# Reading an antibody interface on FlgN

The target is the flagellar protein FlgN from Symbiobacterium. The site is a short loop and the helical surface on either side of it, and the binder is an antibody Fv with a heavy (VH) and a light (VL) variable domain.

Target sequence: MSATKLLQEMIELTRAQIDHVIAGDVPAILEGAAEQERLLRELEKAPIDAEPAEIRRLHDELRAERNRLNDLLAMESARVDFMLRLLLGNNETKNPGYPSGKGRGGTLLNRRA

Starting design: VH: QVQLLESGAELARPGASVKLSCKASGYDLAFYNMQWVRQRPGQGLEWIGAIYPYFGIIRYSQKFKGKATLTADTSSSTASMQLSSLASEDSAVYYCARVRLSMDYWGQGTSVTVSS VL: DIQMTQSPSSLSASLGGKVTITCKANQDINNDLAWYQHKPGKGPRLLIYYASNLESGISSRFSGSGSGRDYSFSISNLEPEDAATYYCLQDYSSLYTFGGGTKLEIK

Structure prediction before any mutation:
């Protein structure tokens, strides 16, 4: 598969992943993450064989969509951590002063270098 | 005609660093993933890592993290690997190879000898 | 980490004969397996890619087959220049792995 086709598929998959995260569809999120890893492995073996402007446009579009997904995942992670702190803090007579454990990073859809 | 021309033999002391180069001709270095492989005396081929210049993707074998550093200068059509904190077990022949679906073109190899 | 078990580690065969070398992966690699020839003093040479595809300019005496975890490589009508070490490589993962190699001697 050409680098152009691979980039196009990765863009479409990233858009679908954004929808899956919004919907909270965990099975679809996991399946989409595995497919993104597969497409990235294929891209790493593919030469760039199209016009530089076309490849730049597709690569920039993919980067933008991945940034949107990454921001969404970061917001969901922070929301979950906030809700956990409220739940633990609301048990103050039993567990006062619970330390916060927020700080895990990384998303399934960030580039790995 | 695609060619990968590697730099000349290196003799180094333990603890030193060396930088190996691989000059690409006959194609655009930026648009192909470049691999690095070594062979120690009497041993098989070992994969070290890869760099895809256009996408900025760099991969390392776990064994070579902290040992090898891959770079590429597309204006000079040269991929490079720096090997740091050299030890006797780093004595080997080092190859660069281009990927088009598979490693289809290889350099001639650079011998590195680490001796006290 | 994907591991490749290549066998045998060495073998001898007669001119005009046929040899077969195997590689087994510790997981499915979806035919993302290549075979290389390596002679001392030279860079390796790609023979077979995607398990069974012959590289351009390579003799049809070389062949590859297999799927899943189990792959085979054969050389027919052995010639003196086939004396070399042969390696499989998985390129399924972003982190490639070579098999241990097979040294072929021609009697």
């Amino acid at each position: 598969m050409s680098a152009t086709k691979l980039l196009q598929e990765m863009i479409e998959l990233t858009r679908a992943q954004i929808d899956h995260v919004i919907a909270g569809d965990v099975p679809a999120i996991l399946e989409g993450a595995a497919e993104q890893e597969r497409l990235l492995r294929e891209l790493e073996k593919a030469p760039i064989d199209a016009e530089p402007a076309e490849i730049r446009r597709l690569h920039d579009e993919l980067r933008a969509e991945r940034n949107r997904l990454n921001d969404l995942l970061a917001m969901e992670s922070a929301r979950v951590d906030f809700m956990l702190r409220l739940l633990l803090g609301n048990n103050e007579t039993k567990n006062p002063g619970y330390p916060s454990g927020k700080g895990r990073g990384g998303t399934l859809l960030n580039r790995r270098a | 005609q695609v060619q990968l021309l590697e730099s000349g033999a290196e003799l180094a002391r333990p603890g030193a660093s060396v930088k190996l180069s691989c000059k690409a001709s006959g194609y655009d270095l930026a648009f192909y993933n470049m691999q690095w492989v070594r062979q120690r005396p009497g041993q098989g081929l070992e994969w070290i890592g890869a760099i895809y210049p256009y996408f900025g993707i760099i991969r390392y074998s776990q064994k070579f993290k902290g040992k090898a550093t891959l770079t590429a200068d597309t204006s000079s059509s040269t991929a490079s690997m720096q090997l740091s904190s050299l030890a006797s077990e780093d004595s080997a022949v080092y190859y660069c190879a281009r990927v088009r679906l598979s490693m289809d073109y290889w350099g001639q190899g650079t011998s590195v000898t680490v001796s006290s | 980490d994907i591991q490749m078990t290549q066998s045998p580690s060495s073998l001898s065969a007669s001119l005009g004969g046929k040899v077969t070398i195997t590689c087994k992966a510790n997981q499915d690699i979806n035919n993302d397996l290549a075979w290389y020839q390596h002679k001392p003093g030279k860079g390796p040479r790609l023979l077979i890619y995607y398990a069974s595809n012959l590289e351009s300019g390579i003799s049809s005496r070389f062949s590859g087959s297999g799927s899943g975890r189990d792959y085979s490589f054969s050389i027919s009508n052995l010639e003196p220049e086939d004396a070399a070490t042969y390696y499989c490589l998985q390129d399924y993962s972003s982190l490639y792995t070579f098999g241990g190699g097979t040294k072929l001697e021609i009697k």

Every structure and binding effect here comes from computation, and none has been measured. Binder residues carry VH or VL, while unprefixed residues belong to FlgN. Numbering runs sequentially along each chain rather than following an antibody scheme. Each variant is built on, and compared with, the current lead, initially the starting design.

## Contacts from E42 to P47

The first variant pairs VL D32L with VL S94G. VL D32 forms a salt bridge with K45 while sitting near the like-charged E42, and VL S94 hydrogen-bonds to E44. When these edits are introduced, the predicted complex is far weaker. No reliable pose emerges. Losing the polar contacts probably outweighs any relief from repulsion, though neither edit can be blamed alone.

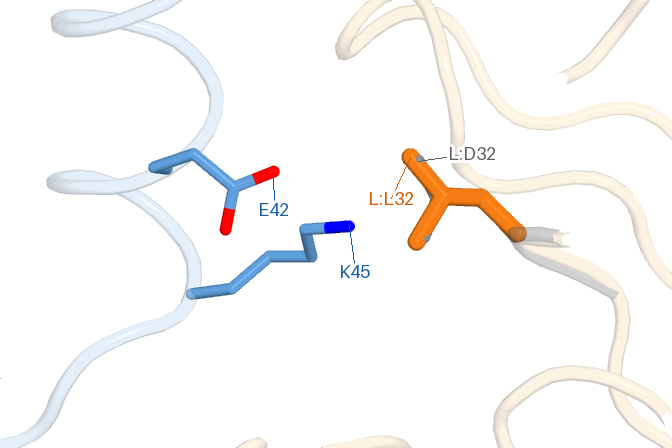
VL D32L is overlaid on the earlier pose beside E42 and K45, with the old side chain gray, the new one orange and target residues blue. Throughout, dashed lines are the polar contacts of just the one model drawn; the description keeps to bonds found in a majority of the models.

Next come VH Y32H and VH L101I. The tyrosine rests against P47, and the leucine makes a backbone-to-backbone hydrogen bond with K45. What the pair does is leave predicted binding about as it was, so the current lead stays. The histidine has no steady contact, but the isoleucine keeps the backbone bond and reaches P47. VH Y54 also gains H59 and VH F55 gains L7, so gains may offset the loss.

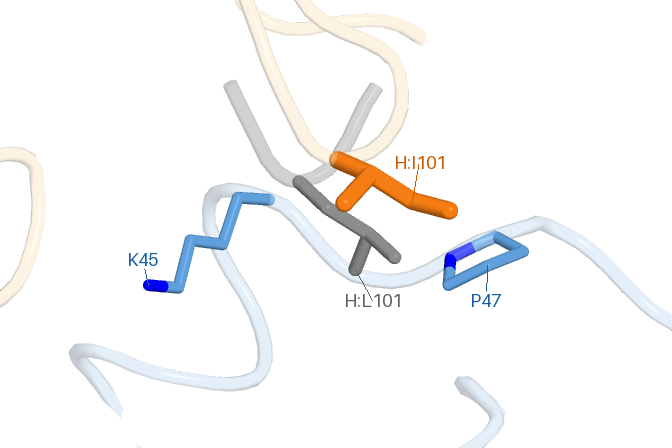
VH L101I is shown with K45 and P47.

VH R100D and VH L101G alter neighbours in CDR-H3 that touch P47 and the K45 backbone, respectively. This variant is predicted to bind better, and it becomes the current lead. The new residues make the same contacts, which therefore do not explain the gain. An acid may suit the surroundings of K45 better than arginine does, or glycine may ease the loop's geometry.

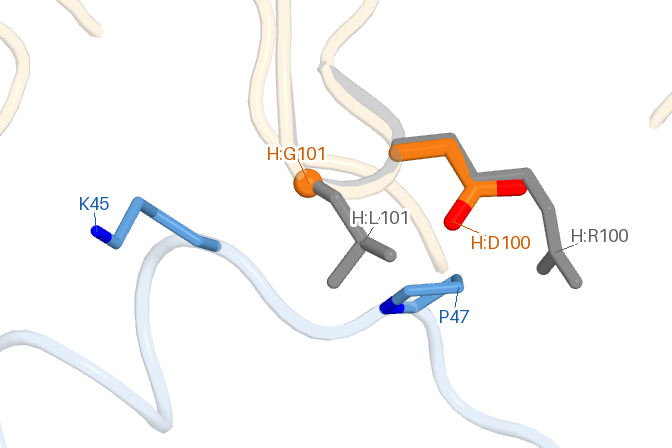
VH R100D and VH L101G appear beside K45 and P47.

## CDR-H2, the light chain and neighbouring loops

The binder is changed by VH F55K, where the phenylalanine nestles among L7, L43, I48 and H59. What follows for predicted binding is severe impairment. The model finds no convincing placement, plausibly because a charged amine is costly to bury in this largely nonpolar patch.

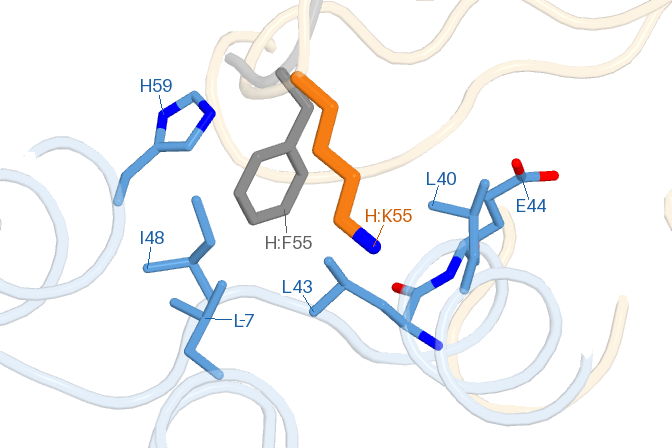
VH F55K is overlaid on the earlier pose near L7, L43, I48 and H59.

VL D91W replaces an aspartate that lies against K45 and hydrogen-bonds to it through the binder's backbone. With tryptophan introduced, the modelled complex is much weaker. Its geometry is uncertain, but the large ring may crowd the lysine while removing a favourable negative charge.

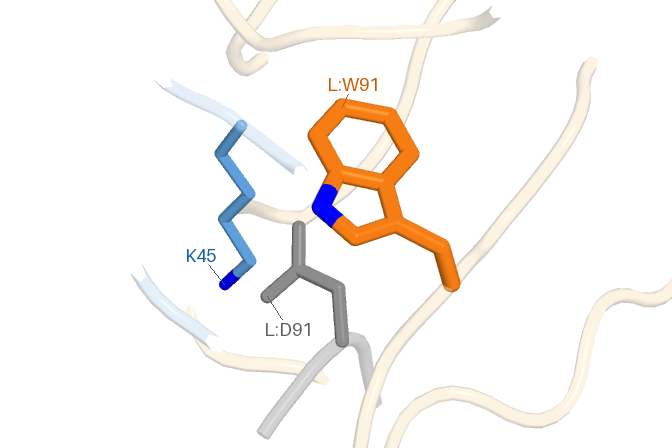
VL D91W is shown with K45.

VH Y52R arrives with VL D32E. The tyrosine touches E44 and I48 and hydrogen-bonds to the backbone of A46 and I48, while the aspartate pairs with K45 near E42. What these edits do is sharply reduce predicted binding, leaving no dependable pose. Arginine is the likelier cause, since glutamate preserves the old charge, but this variant cannot separate them.

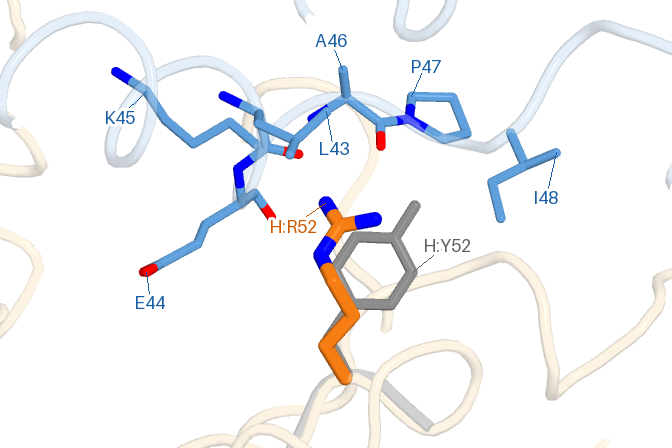
VH Y52R is overlaid on the earlier pose along L43 to I48.

VH Y32D and VL S94R replace a ring resting on P47 and a hydroxyl bonded to E44. This variant is expected to bind far worse. No trustworthy contacts can be read. Aspartate may be a poor partner for proline, and arginine may be too long for the serine's space, despite a charge that complements E44.

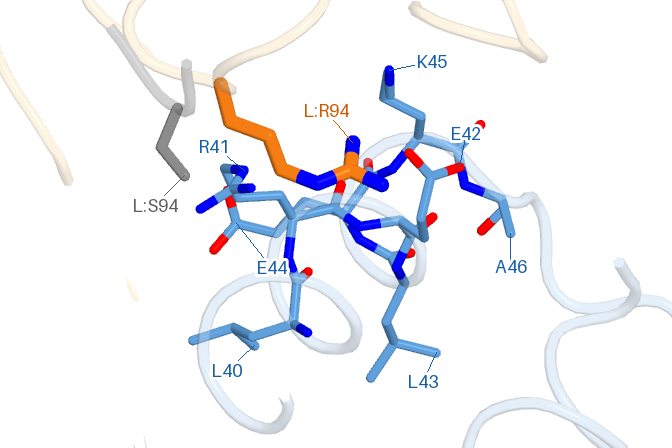
VL S94R is overlaid on the earlier pose along L40 to A46.

The binder next takes VH G101T and VL D91S. Both old residues bond to K45 through their backbones, and the aspartate also leans against it. What follows is little net effect on predicted binding, and neither edit is kept. Both backbone bonds survive, which may explain the tolerance. However, the serine no longer packs against K45, and VL Y92 loses packing and a hydrogen bond with R41.

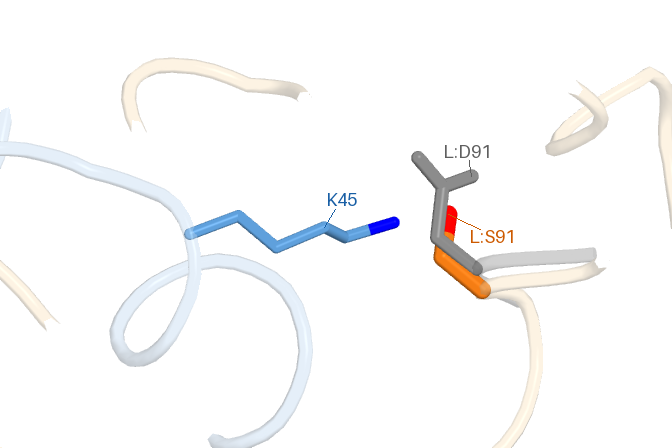
VL D91S appears beside K45.

## The I48 patch and the charged pair E44 and K45

VH F31G is combined with VL D32E. The phenylalanine touches I48 and P52 and bonds backbone to backbone with I48; the aspartate pairs with K45. When both edits are introduced, the predicted complex is tighter, and this becomes the current lead. Glycine keeps the backbone bond, so the ring appears dispensable. Glutamate keeps the salt bridge, still near E42, and VL D91 gains its own salt bridge to K45. Better charge pairing may explain the gain, though neither edit is isolated. The result also points to VH Y52R as the trouble in the earlier pairing with VL D32E.

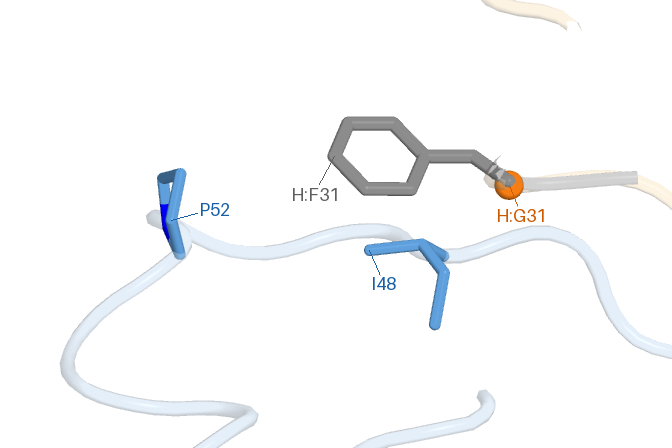
VH F31G is shown with I48 and P52.

VH N33R and VH R59H both concern E44: the asparagine bonds to its backbone, and the old arginine forms a salt bridge with its side chain. What the edits do is greatly reduce computed binding. Yet both new residues touch E44, VH R33 with a salt bridge and VH H59 with a hydrogen bond. The bond to the E44 backbone is gone, and VH F55 loses L7, suggesting that a relocated salt bridge cannot replace the original geometry.

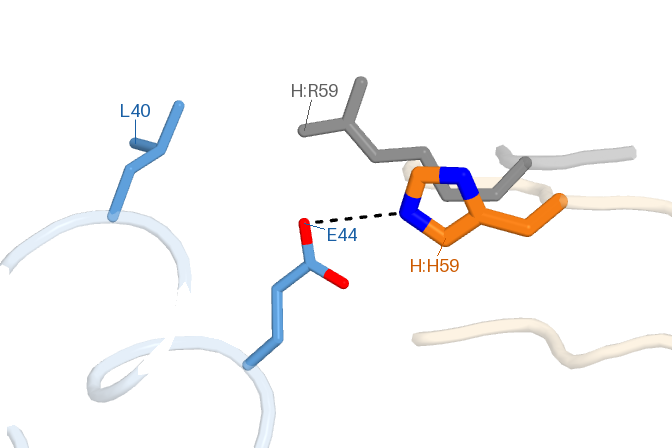
VH R59H appears with L40 and E44.

VH Y54I replaces a tyrosine that contacts I48 and I55 and hydrogen-bonds to the R56 backbone. This variant is predicted to bind better and is carried forward as the current lead. Isoleucine gives up the hydrogen bond but fits against I48, P52, I55 and R56. VH F55 also reaches I55, and VL E32 is no longer close to E42. The compact, branched side chain probably matches this patch more closely, and here the credit belongs to a single edit.

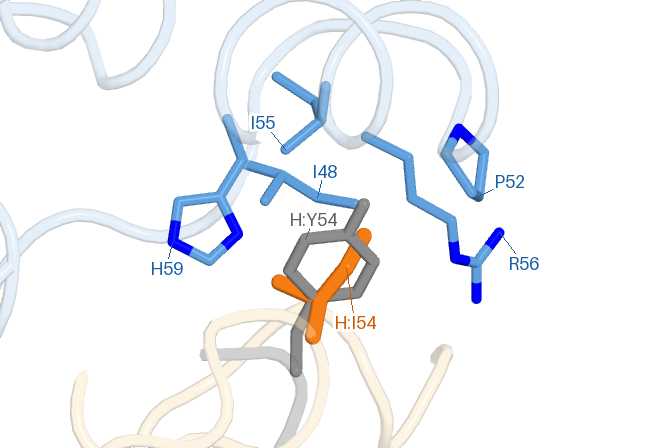
VH Y54I is shown among I48, P52, I55, R56 and H59.

VL D91W is now applied to this lead, where the aspartate holds K45 through packing, a backbone hydrogen bond and a salt bridge. What follows is again a large predicted impairment. Tryptophan touches K45 but makes neither polar interaction, so bulk seems a poor substitute for them.

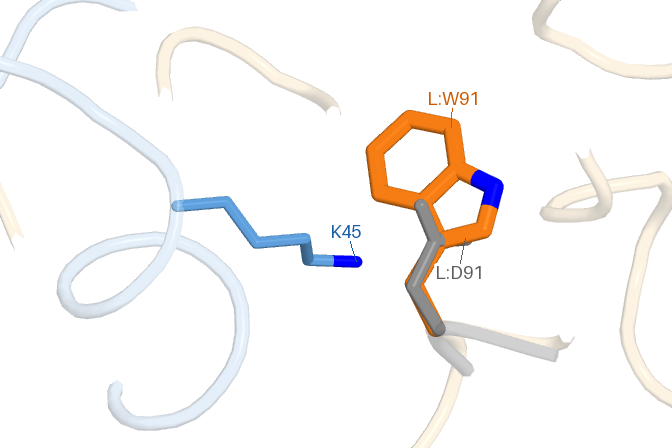
VL D91W appears next to K45.

VH G31L and VL S94F enlarge two small residues, which hydrogen-bond to the I48 backbone and to E44, respectively. When they are introduced, the modelled complex is weaker. Leucine touches I48 and P52, and phenylalanine spreads across E37, L40, R41 and E44. Both original hydrogen bonds disappear, however, as does the one from VH Y52 to I48. The added packing apparently fails to repay those losses.

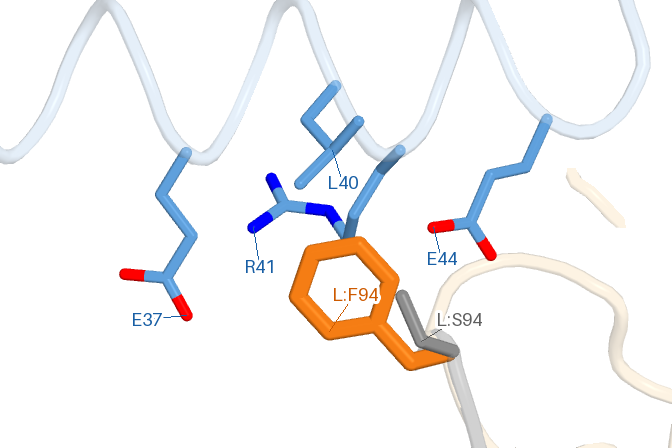
VL S94F is shown with E37, L40, R41 and E44.

VH G31D and VL D91N change the glycine bonded to I48 and an aspartate paired with K45. Their effect is to reduce predicted binding. Both backbone bonds remain, and VH D31 and VH Y52 gain packing against I48. But neutral asparagine cannot form the salt bridge, and VH I54 loses P52 and R56. Either loss could contribute.

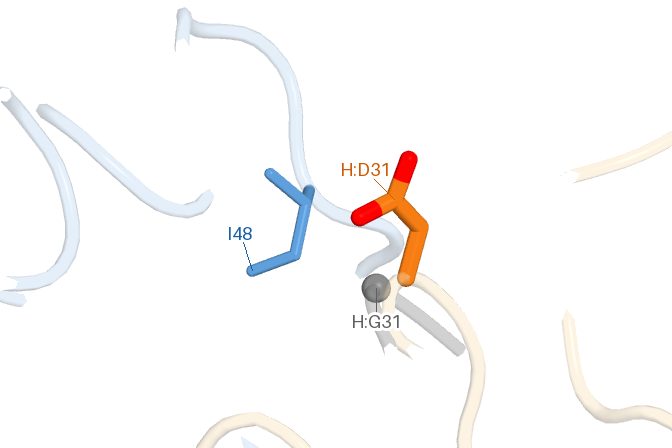
VH G31D appears beside I48.

## Heavy-chain contacts from E44 to R56

VH N33K and VH I54Q replace the asparagine bonded to the E44 backbone and the isoleucine seated against I48, P52, I55 and R56. This variant is expected to bind far worse. It has no well-defined pose. Lysine may be too long to reproduce the backbone bond, and glutamine too polar for the patch.

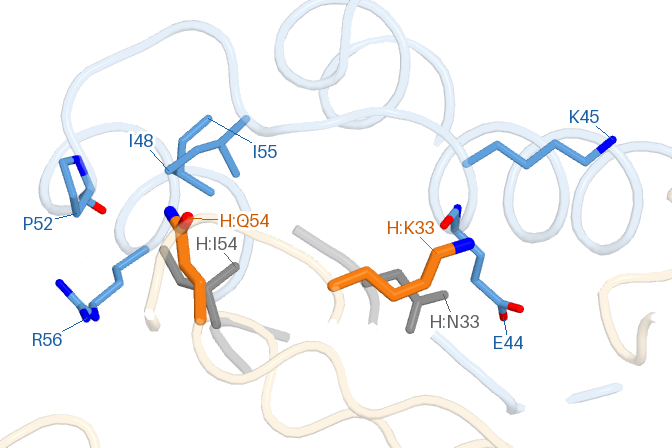
VH I54Q and VH N33K are overlaid on the earlier pose near E44, K45, I48, P52, I55 and R56.

The binder is changed by VH N33R and VH R59Y, replacing the partners of the E44 backbone and side chain. What follows is a steep fall in predicted binding, without a credible pose. Every variant with a long, positive residue at VH 33 fares badly, although each carries another edit that could share the blame.

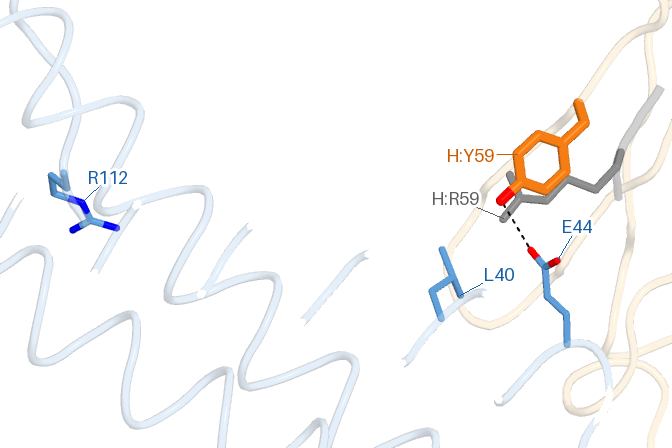
VH R59Y is shown with L40, E44 and R112.

VH Y52L removes a tyrosine that rests on E44 and hydrogen-bonds to the backbone of A46 and I48. With leucine introduced, the computed complex is far weaker. Contact with E44 persists, but the hydrogen bonds vanish and VH I54 loses P52 and R56. The tyrosine probably both anchors the target loop and helps position its own neighbours.

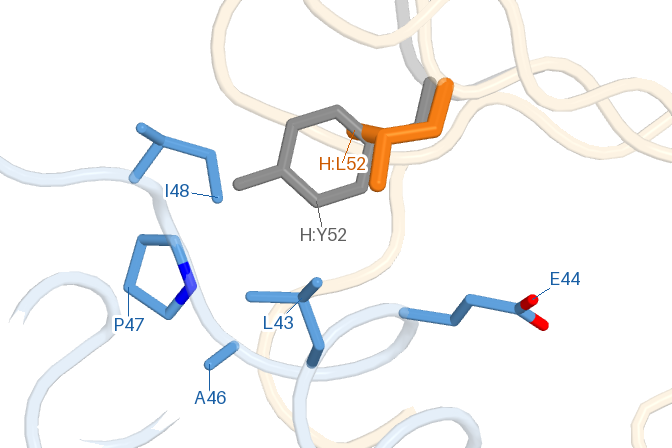
VH Y52L appears with L43, E44, A46, P47 and I48.

VH Y52F and VH I54L remove the hydroxyl that bonds to A46 and I48 and reshape the side chain touching I48, P52, I55 and R56. What they do is greatly reduce predicted binding. Phenylalanine retains only the E44 packing, and leucine only I55 and R56. Together with VH Y52L, this suggests that the hydroxyl matters, though the altered branching at VH 54 may also carry a cost.

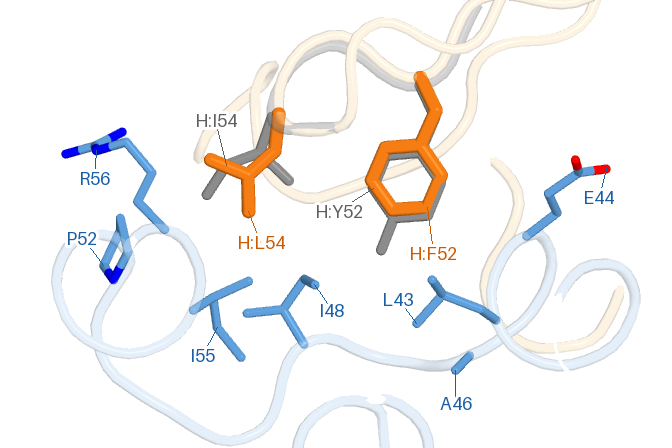
VH I54L and VH Y52F are shown near E44, A46, I48, P52, I55 and R56.

## The whole interface

The best design carries VH F31G, VH Y54I, VH R100D, VH L101G and VL D32E. It is predicted to bind far better than the starting design, and its interface is modelled with confidence.

Final design: VH: QVQLLESGAELARPGASVKLSCKASGYDLAGYNMQWVRQRPGQGLEWIGAIYPIFGIIRYSQKFKGKATLTADTSSSTASMQLSSLASEDSAVYYCARVDGSMDYWGQGTSVTVSS VL: DIQMTQSPSSLSASLGGKVTITCKANQDINNELAWYQHKPGKGPRLLIYYASNLESGISSRFSGSGSGRDYSFSISNLEPEDAATYYCLQDYSSLYTFGGGTKLEIK

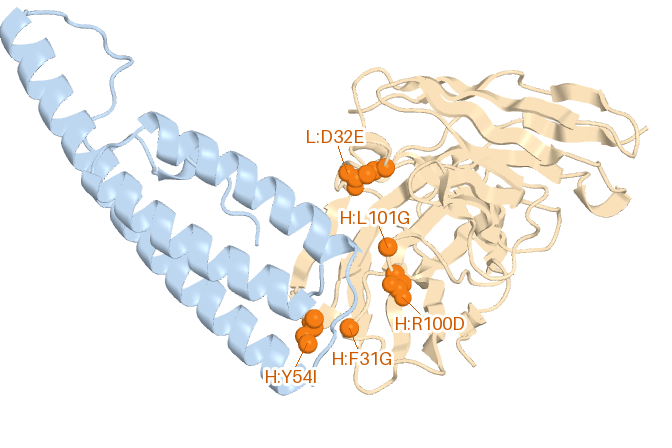
The final complex shows FlgN in pale blue and the binder in pale orange, with side chains that differ from the start as orange spheres.

The predictions favour a binder that grips the exposed backbone from E44 to I48. That means tyrosine at VH 52, probably asparagine at VH 33, and main-chain hydrogen bonds from VH 31 and VH 101, where glycine suffices. Beside this stretch they favour well-fitted nonpolar side chains: isoleucine at VH 54 and phenylalanine at VH 55, covering the patch around I48 and I55. VH Y32 and VH D100 lie against P47.

The charged residues are best served by acids at VL 32 and VL 91 for K45, and by arginine at VH 59 with a small hydrogen-bonding serine at VL 94 for E44, although several of these preferences rest on paired edits. The predictions argue against lysine at VH 55, tryptophan at VL 91, long positive side chains at VH 33, and extra packing bought at the expense of hydrogen bonds to the target's loop.